Nanobody mutations at the interface with a CARD domain-containing protein

The target is a CARD domain-containing protein from unclassified Candidatus Bathyarchaeota, or possibly one domain of it.

Target sequence: MARGERRRLLEGIVVLIRDTTWKCGRVERTVLEFLRNDIKGRGRARIKDMLERLEADGHKRSEFLDAIKRLEKRRIVKIMMPDSA

Starting nanobody binder, numbered sequentially along the chain: DVQLVESGGGLVQPGGSLRLSCAYSGSIINIIDVDWYRQAPGKERELVAGIKRNVFSDADSTNYADSVKGRFTISRDSAKNTVYLQMNSLKPEDTAVYYCNARNRLSLSPENYWGQGTQVTVSS

Predicted starting complex, target first:
């Protein structure tokens, strides 16, 4: 994933499309749990907020973003950008 | 909701040992960070020890207040949803009500959950 794409992703919102943990690793399951714990019940969370909660920086941030992209590729989640409404 | 129940407090002589338990139940399932605090009469509640799971390595890390390092050990039994505080070489200064505090690291809620506390008294 390109560096510019990662920076732009930090502003994105992850939305749960299909609630499954089949063949998901630990970081992917972490993303899914955040979405399940959405207090408004919409199955969504800001990537920035999740990273801050986990205190993820450096390589941990990259792992988290890569996990989100893998979930998106499998159509388990989708990523919405703030101005795409 | 999350419920926390502390147990294991009591009266013990200086140099003695106690093991406190913090059993948690309710809606929190996955990643629970747990801290032990204590509050002596007339003093502010202070952090004693904490245990948190590193989401990226699936390992626990621990931290301790300087005043208890080498004497207290925090640990977790995930199968029993319980965190322990083993307290050795107890001193009169350790006398306090001990509280556990938990938060779900995989929730964006700002909520912390507190137990009712358990009294520890170290006296001759």
């Amino acid at each position: 994933m390109a560096r510019g794409e990662r920076r732009r992703l930090l502003e994105g919102i992850v939305v749960l499309i299909r609630d499954t943990t089949w063949k998901c690793g630990r970081v992917e399951r972490t993303v899914l749990e955040f979405l399940r714990n959405d207090i408004k019940g919409r199955g969504r969370a800001r990537i920035k907020d999740m990273l801050e909660r986990l205190e993820a920086d450096g390589h941990k941030r990259s792992e988290f973003l890569d996990a989100i992209k893998r979930l998106e590729k499998r159509r388990i989640v989708k990523i919405m950008m703030p101005d795409s409404a | 909701d999350v419920q926390l129940v502390e147990s294991g407090g009591g009266l013990v002589q200086p140099g003695g040992s106690l093991r406190l338990s913090c059993a948690y139940s309710g809606s929190i399932i996955n990643i629970i960070d747990v801290d032990w605090y204590r509050q002596a009469p007339g003093k502010e509640r202070e952090l004693v020890a904490g245990i948190k799971r590193n989401v990226f390595s699936d390992a626990d890390s621990t931290n301790y207040a300087d005043s208890v390092k080498g004497r207290f050990t925090i640990s977790r039994d995930s199968a029993k949803n319980t965190v322990y505080l083993q307290m050795n070489s107890l001193k009169p200064e350790d006398t306090a009500v001990y509280y556990c505090n938990a938060r779900n690291r995989l929730s964006l809620s700002p909520e912390n959950y507190w137990g009712q506390g358990t009294q520890v008294t170290v006296s001759s």

All structures and effects on binding described here are computed predictions, not laboratory measurements.

Step 1. L106A shortens a leucine in the binder's CDR3 that lies against target Thr30, Glu33 and Phe34 and forms a backbone hydrogen bond with Asn37. The mutation is predicted to be advantageous, and the variant replaces the starting design as the reference. Ala106 keeps that bond and the Glu33 contact, while binder Asn30 loses its hydrogen bond to Glu33. The contacts do not explain the gain.

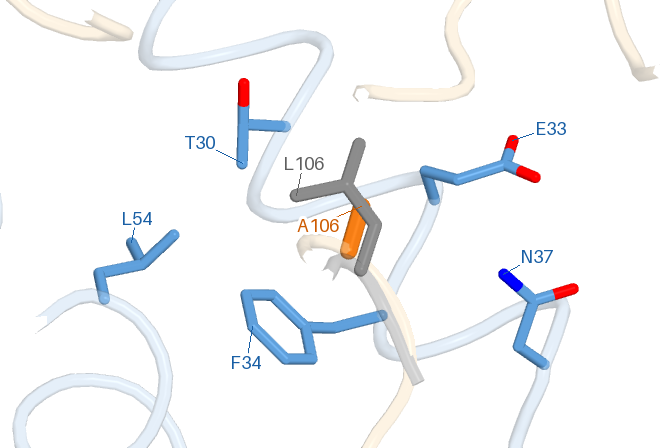
L106A, with the old side chain in gray, the new one in orange, and target Thr30, Glu33, Phe34 and Asn37 in blue. Dashes in these pictures mark polar contacts in a single prediction; the text counts only contacts that most of the models share.

Step 2. I31Y replaces a CDR1 isoleucine that grazes target Thr30. The change is predicted to be tolerated, with no clear gain, and is not kept. Tyr31 meets target Thr30 and Glu33 and hydrogen-bonds to the Arg26 backbone, and binder Asn30 regains its bond to Glu33. Additional contacts evidently need not improve a design.

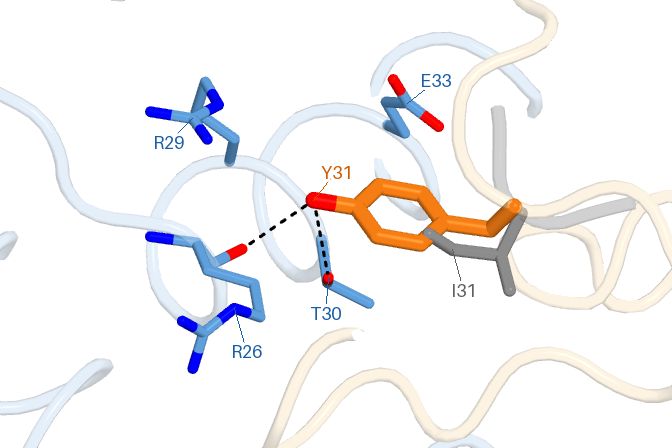
I31Y beside target Arg26, Arg29, Thr30 and Glu33.

Step 3. N30R puts a long, positive side chain in CDR1, where asparagine only brushes target Glu33. Superior by the score, this variant becomes the reference. Arg30 forms a salt bridge with Glu33 and hydrogen-bonds to target Thr30 and the Arg26 backbone. Its reach and complementary charge probably suit this helical surface.

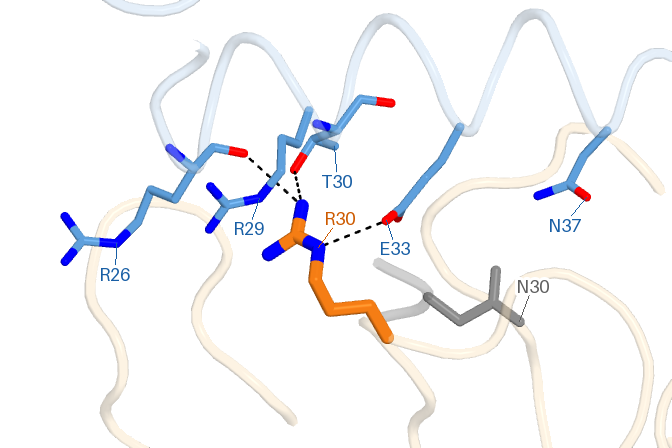
N30R with target Arg26, Thr30 and Glu33.

Step 4. R30W+V55E+F56E+A106V alters all three binder loops. Arg30 makes the bonds just described, Val55 touches target Thr30 and Leu54, and Ala106 meets target Glu33 and Asn37. Phe56 sits among target Val27, Ala56, Lys60, Glu63 and Phe64. The combination is predicted to be severely damaging and is dropped. No reliable binding pose emerges. Placing two carboxylates against largely nonpolar surface is a plausible cause, though no mutation is isolated.

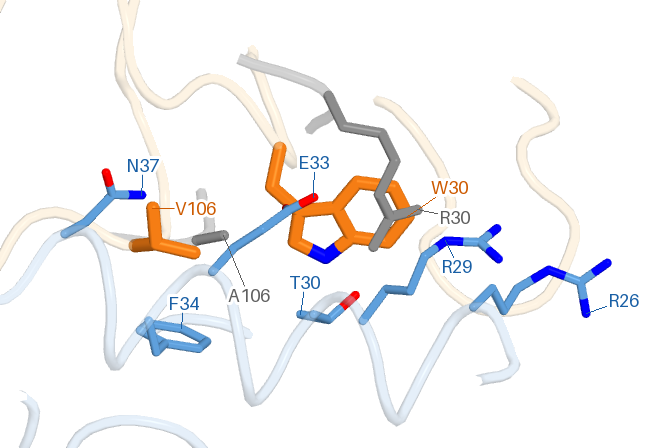
R30W and A106V overlaid on the reference pose near target Thr30, Glu33, Phe34 and Asn37.

Step 5. I28G+I29F+I31Y+R105I changes CDR1 and CDR3. Binder Ile28 touches target Glu33 and Arg36, Ile29 has no persistent contact, and Ile31 rests on target Thr30. Binder Arg105 hydrogen-bonds to the backbone of target Arg53 and Leu54. The result is superior by the score, and all four mutations enter the reference. Gly28 and Phe29 make no lasting target contact, Tyr31 lies against target Thr30 and Glu33, and Ile105 skims target Phe34, Arg53 and Leu54. Binder Arg30 loses its salt bridge and hydrogen bonds. These contacts do not account for the gain, which cannot be assigned to any one mutation.

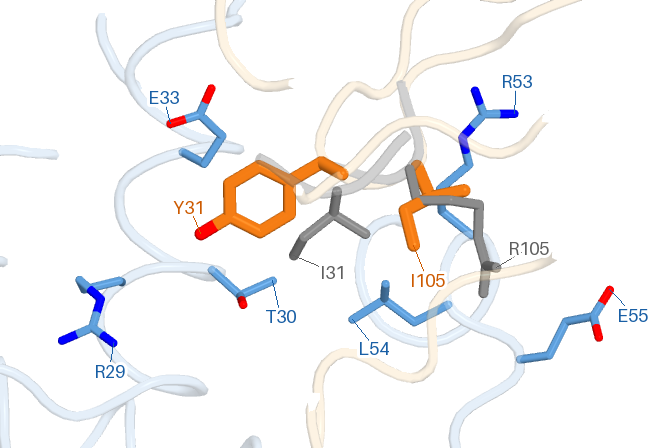
R105I and I31Y with target Thr30, Glu33, Arg53 and Leu54.

Step 6. F56P removes the CDR2 aromatic ring that contacts target Val27, Ala56, Lys60, Glu63 and Phe64. By the score the variant is far inferior, so the reference stands. It cannot be placed on the target with confidence. Proline probably fails to cover this patch and may also distort the loop.

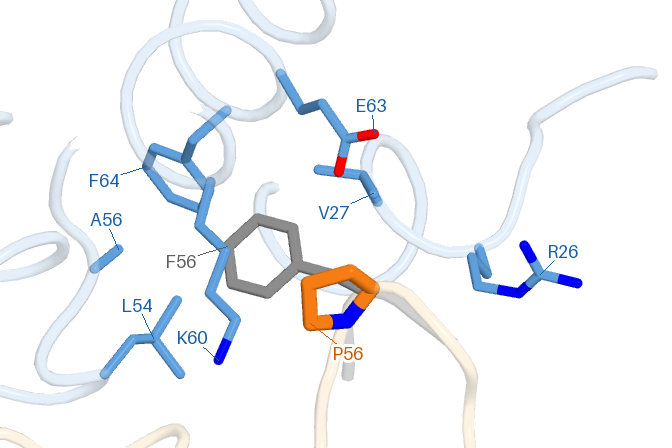
F56P overlaid on the reference pose among target Val27, Ala56, Lys60, Glu63 and Phe64.

Step 7. N104F replaces a CDR3 asparagine that has a backbone hydrogen bond with target Arg53. It is predicted to be highly damaging and is discarded. The binding geometry becomes uncertain. Because the original bond involves backbone, the bulky ring may act indirectly by disturbing the loop's shape.

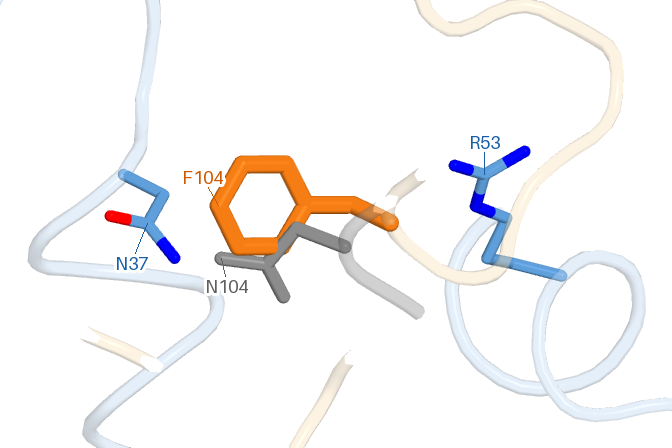
N104F superimposed on the reference pose beside target Asn37 and Arg53.

Step 8. Y31L substitutes an aliphatic side chain for the binder tyrosine lying against target Thr30 and Glu33. The variant is inferior by the score, and Tyr31 stays. Leu31 makes only glancing contact with both residues, and binder Ser109 loses its backbone bond with target Arg53. Binder Arg30 regains its bonds to target Thr30 and Glu33, and binder Asp33 forms a salt bridge with Arg53. These polar gains apparently do not offset the losses.

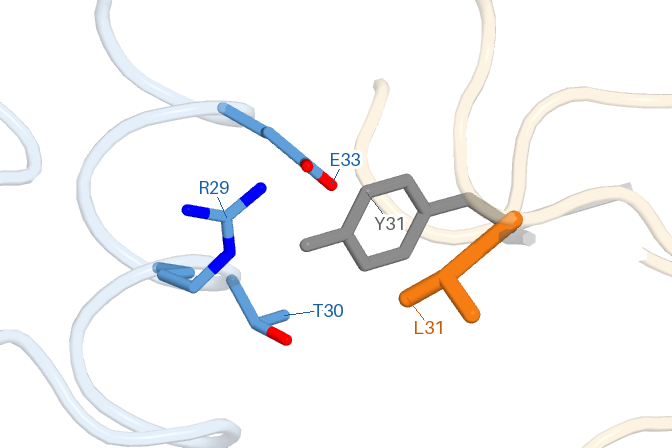
Y31L beside target Arg29, Thr30 and Glu33.

Step 9. Y31L+D58N+L108F+S109L combines the same CDR1 change with three others. Binder Asp58 forms a salt bridge with target Arg26, and Leu108 nestles against target Phe34, Asp49 and Arg53. Binder Ser109 touches target Ile39 and bonds with Arg53. Together the mutations are predicted to be very damaging, and none is kept. No dependable pose is found. The lost charge pair or crowding in CDR3 could add to the cost of Y31L.

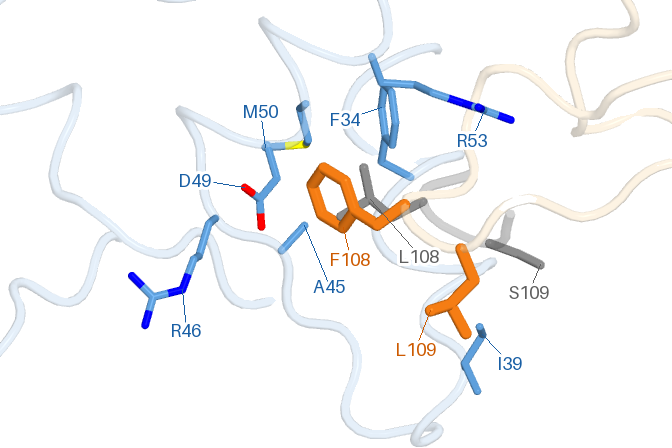
L108F and S109L overlaid on the reference pose with target Phe34, Ile39, Asp49 and Arg53.

Step 10. R30D+Y31K+S57Y+L108H reverses the charge of binder Arg30, which now lies near the similarly charged target Arg29. It also replaces Ser57, which grazes target Arg26, and Tyr31 and Leu108, which together cover target Thr30, Glu33, Phe34, Asp49 and Arg53. The variant is far inferior by the score and is set aside. Its placement is unresolved. Any relief of repulsion may be outweighed by poorer packing, but the effects cannot be separated.

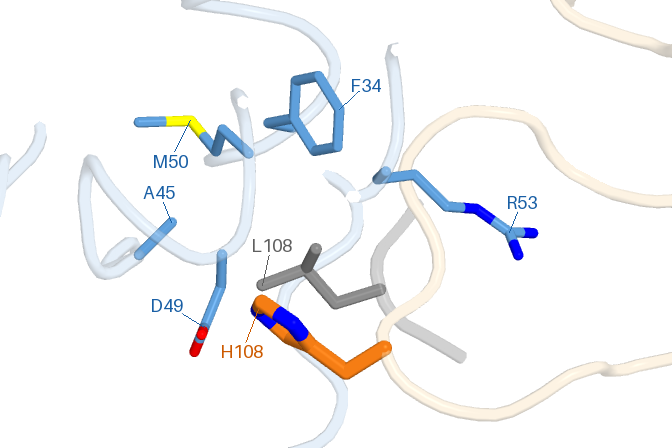
L108H superimposed on the reference pose near target Phe34, Asp49, Met50 and Arg53.

Step 11. I105M exchanges a CDR3 isoleucine in marginal contact with target Phe34, Arg53 and Leu54. Methionine is predicted to be tolerated but about equivalent, leaving the reference unchanged. Met105 rests against Arg53, suggesting room for either nonpolar shape.

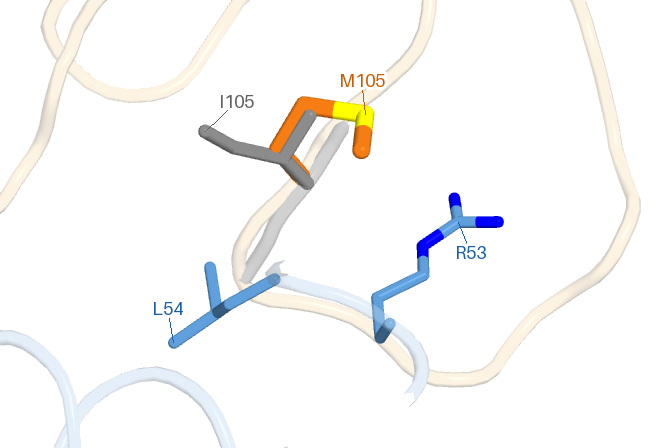
I105M with target Arg53 and Leu54.

Step 12. N54G removes a CDR2 side chain that only brushes target Lys60. The predicted effect is severely damaging, and Asn54 is retained. The variant has no well-defined pose. So slight a contact hardly explains this, although glycine might loosen the loop that presents binder Val55 and Phe56.

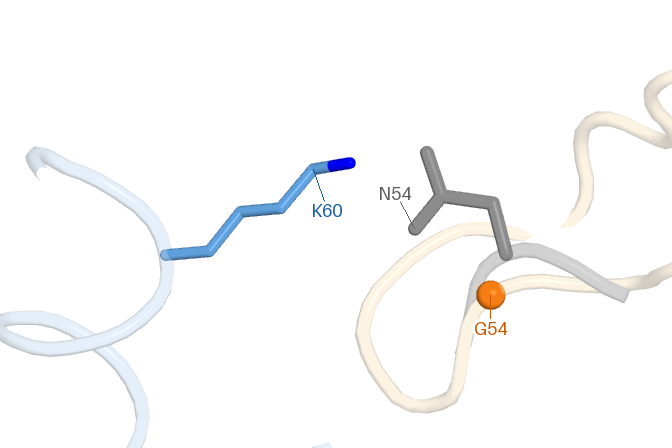
N54G overlaid on the reference pose beside target Lys60.

Step 13. N54S+D58R+A106G+S109P changes binder Asn54, near target Lys60, and Asp58, paired with target Arg26. In CDR3 it replaces Ala106, which meets target Glu33, Phe34 and Asn37, and Ser109, which meets target Ile39 and Arg53. Greatly inferior by the score, the set is rejected. No credible complex is modelled. Repulsion between the new Arg58 and target Arg26 may contribute, as may altered loop flexibility.

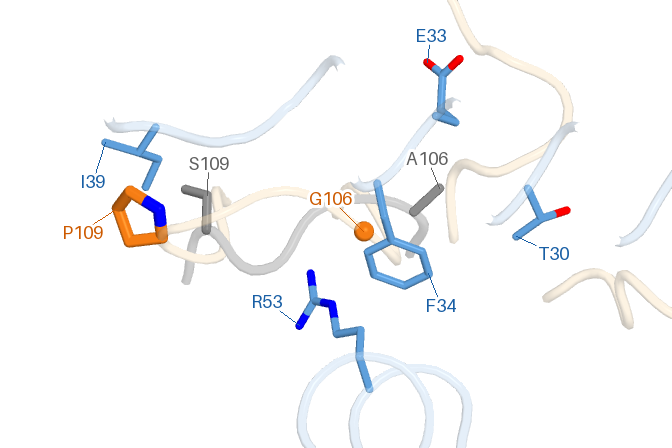
A106G and S109P overlaid on the reference pose with target Glu33, Phe34, Ile39 and Arg53.

Step 14. Y31F removes just the hydroxyl from the binder ring on target Thr30 and Glu33. This is predicted to be highly damaging and is not adopted. The pose is too uncertain to interpret. The contacts offer no explanation, since Tyr31 shows no hydrogen bond to the target in the reference, and isoleucine does about as well as tyrosine in step 2.

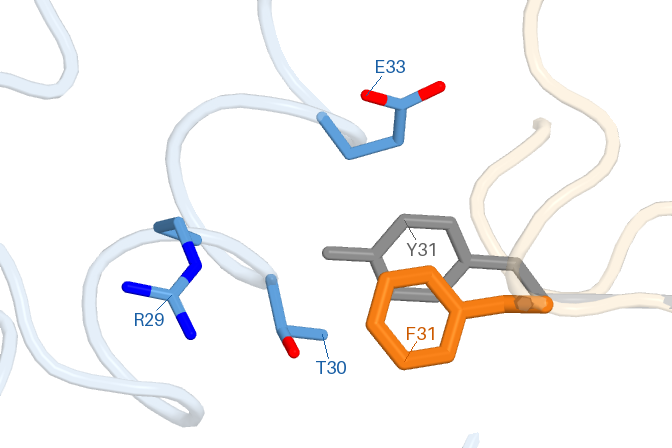
Y31F superimposed on the reference pose near target Arg29, Thr30 and Glu33.

Step 15. R30P+Y31F+N104H+S107A replaces binder Arg30, near target Arg29, and Tyr31, on target Thr30 and Glu33. Binder Asn104 and Ser107 both have backbone bonds with target Arg53, and Ser107 also touches target Asn37. The score places the variant far below the reference, which is retained. Pro30 has no stable contact, while Phe31, His104 and Ala107 preserve those of their predecessors. The contacts thus leave the loss unexplained, though step 14 suggests that Y31F contributes.

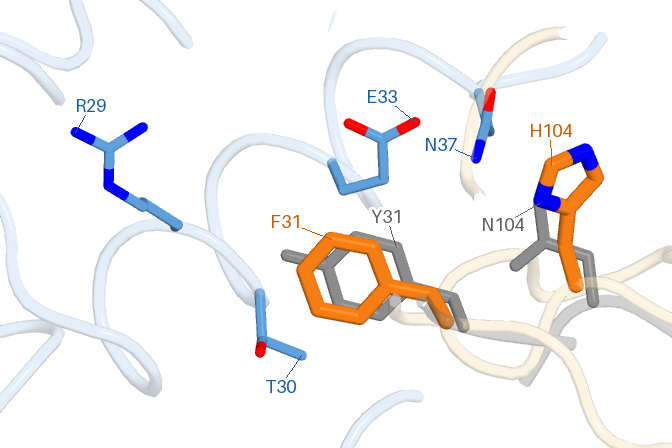
Y31F and N104H with target Arg29, Thr30, Glu33 and Asn37.

Step 16. L108S puts a small polar residue where the CDR3 leucine contacts target Phe34, Asp49 and Arg53. The mutation is predicted to be very damaging and is not carried forward. No trustworthy pose results, probably because serine cannot replace leucine's hydrophobic packing.

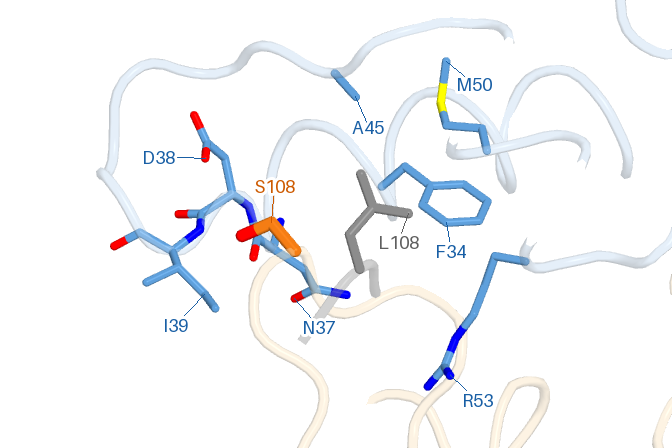
L108S overlaid on the reference pose near target Phe34, Ile39, Met50 and Arg53.

The best design is the reference from step 5, carrying I28G+I29F+N30R+I31Y+R105I+L106A. It is far superior to the starting design by the score, and its interface is predicted with confidence.

Final sequence: DVQLVESGGGLVQPGGSLRLSCAYSGSGFRYIDVDWYRQAPGKERELVAGIKRNVFSDADSTNYADSVKGRFTISRDSAKNTVYLQMNSLKPEDTAVYYCNARNIASLSPENYWGQGTQVTVSS

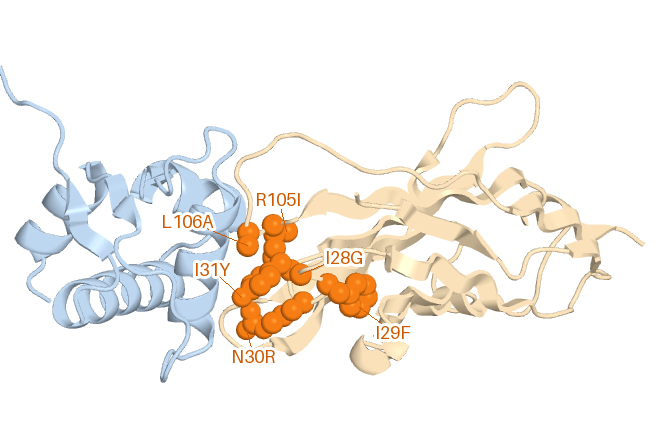
The final complex, with the target pale blue, the binder pale orange and side chains that differ from the start as orange spheres.

The predictions favor a binder that engages the target's helices with all three loops. In CDR2 they favor nonpolar Val55 and aromatic Phe56 against target Val27, Leu54 and Phe64, with binder Asn54 retained. Acidic Asp58 complements target Arg26, although neither it nor Val55 is varied alone. In the final CDR1, tyrosine at position 31 is preferred to leucine or phenylalanine against target Thr30 and Glu33. Binder Arg30 helps when introduced, but its bonds do not persist.

In CDR3 the predictions favor a small alanine at 106, a hydrophobic leucine at 108 against target Phe34, and backbone hydrogen bonds linking Ala106 to target Asn37 and Asn104, Ser107 and Ser109 to target Arg53. Position 105 accepts isoleucine or methionine. They disfavor glycine at binder position 54, proline at 56, phenylalanine at 104 and serine at 108 and, less certainly, acidic side chains at 55 and 56.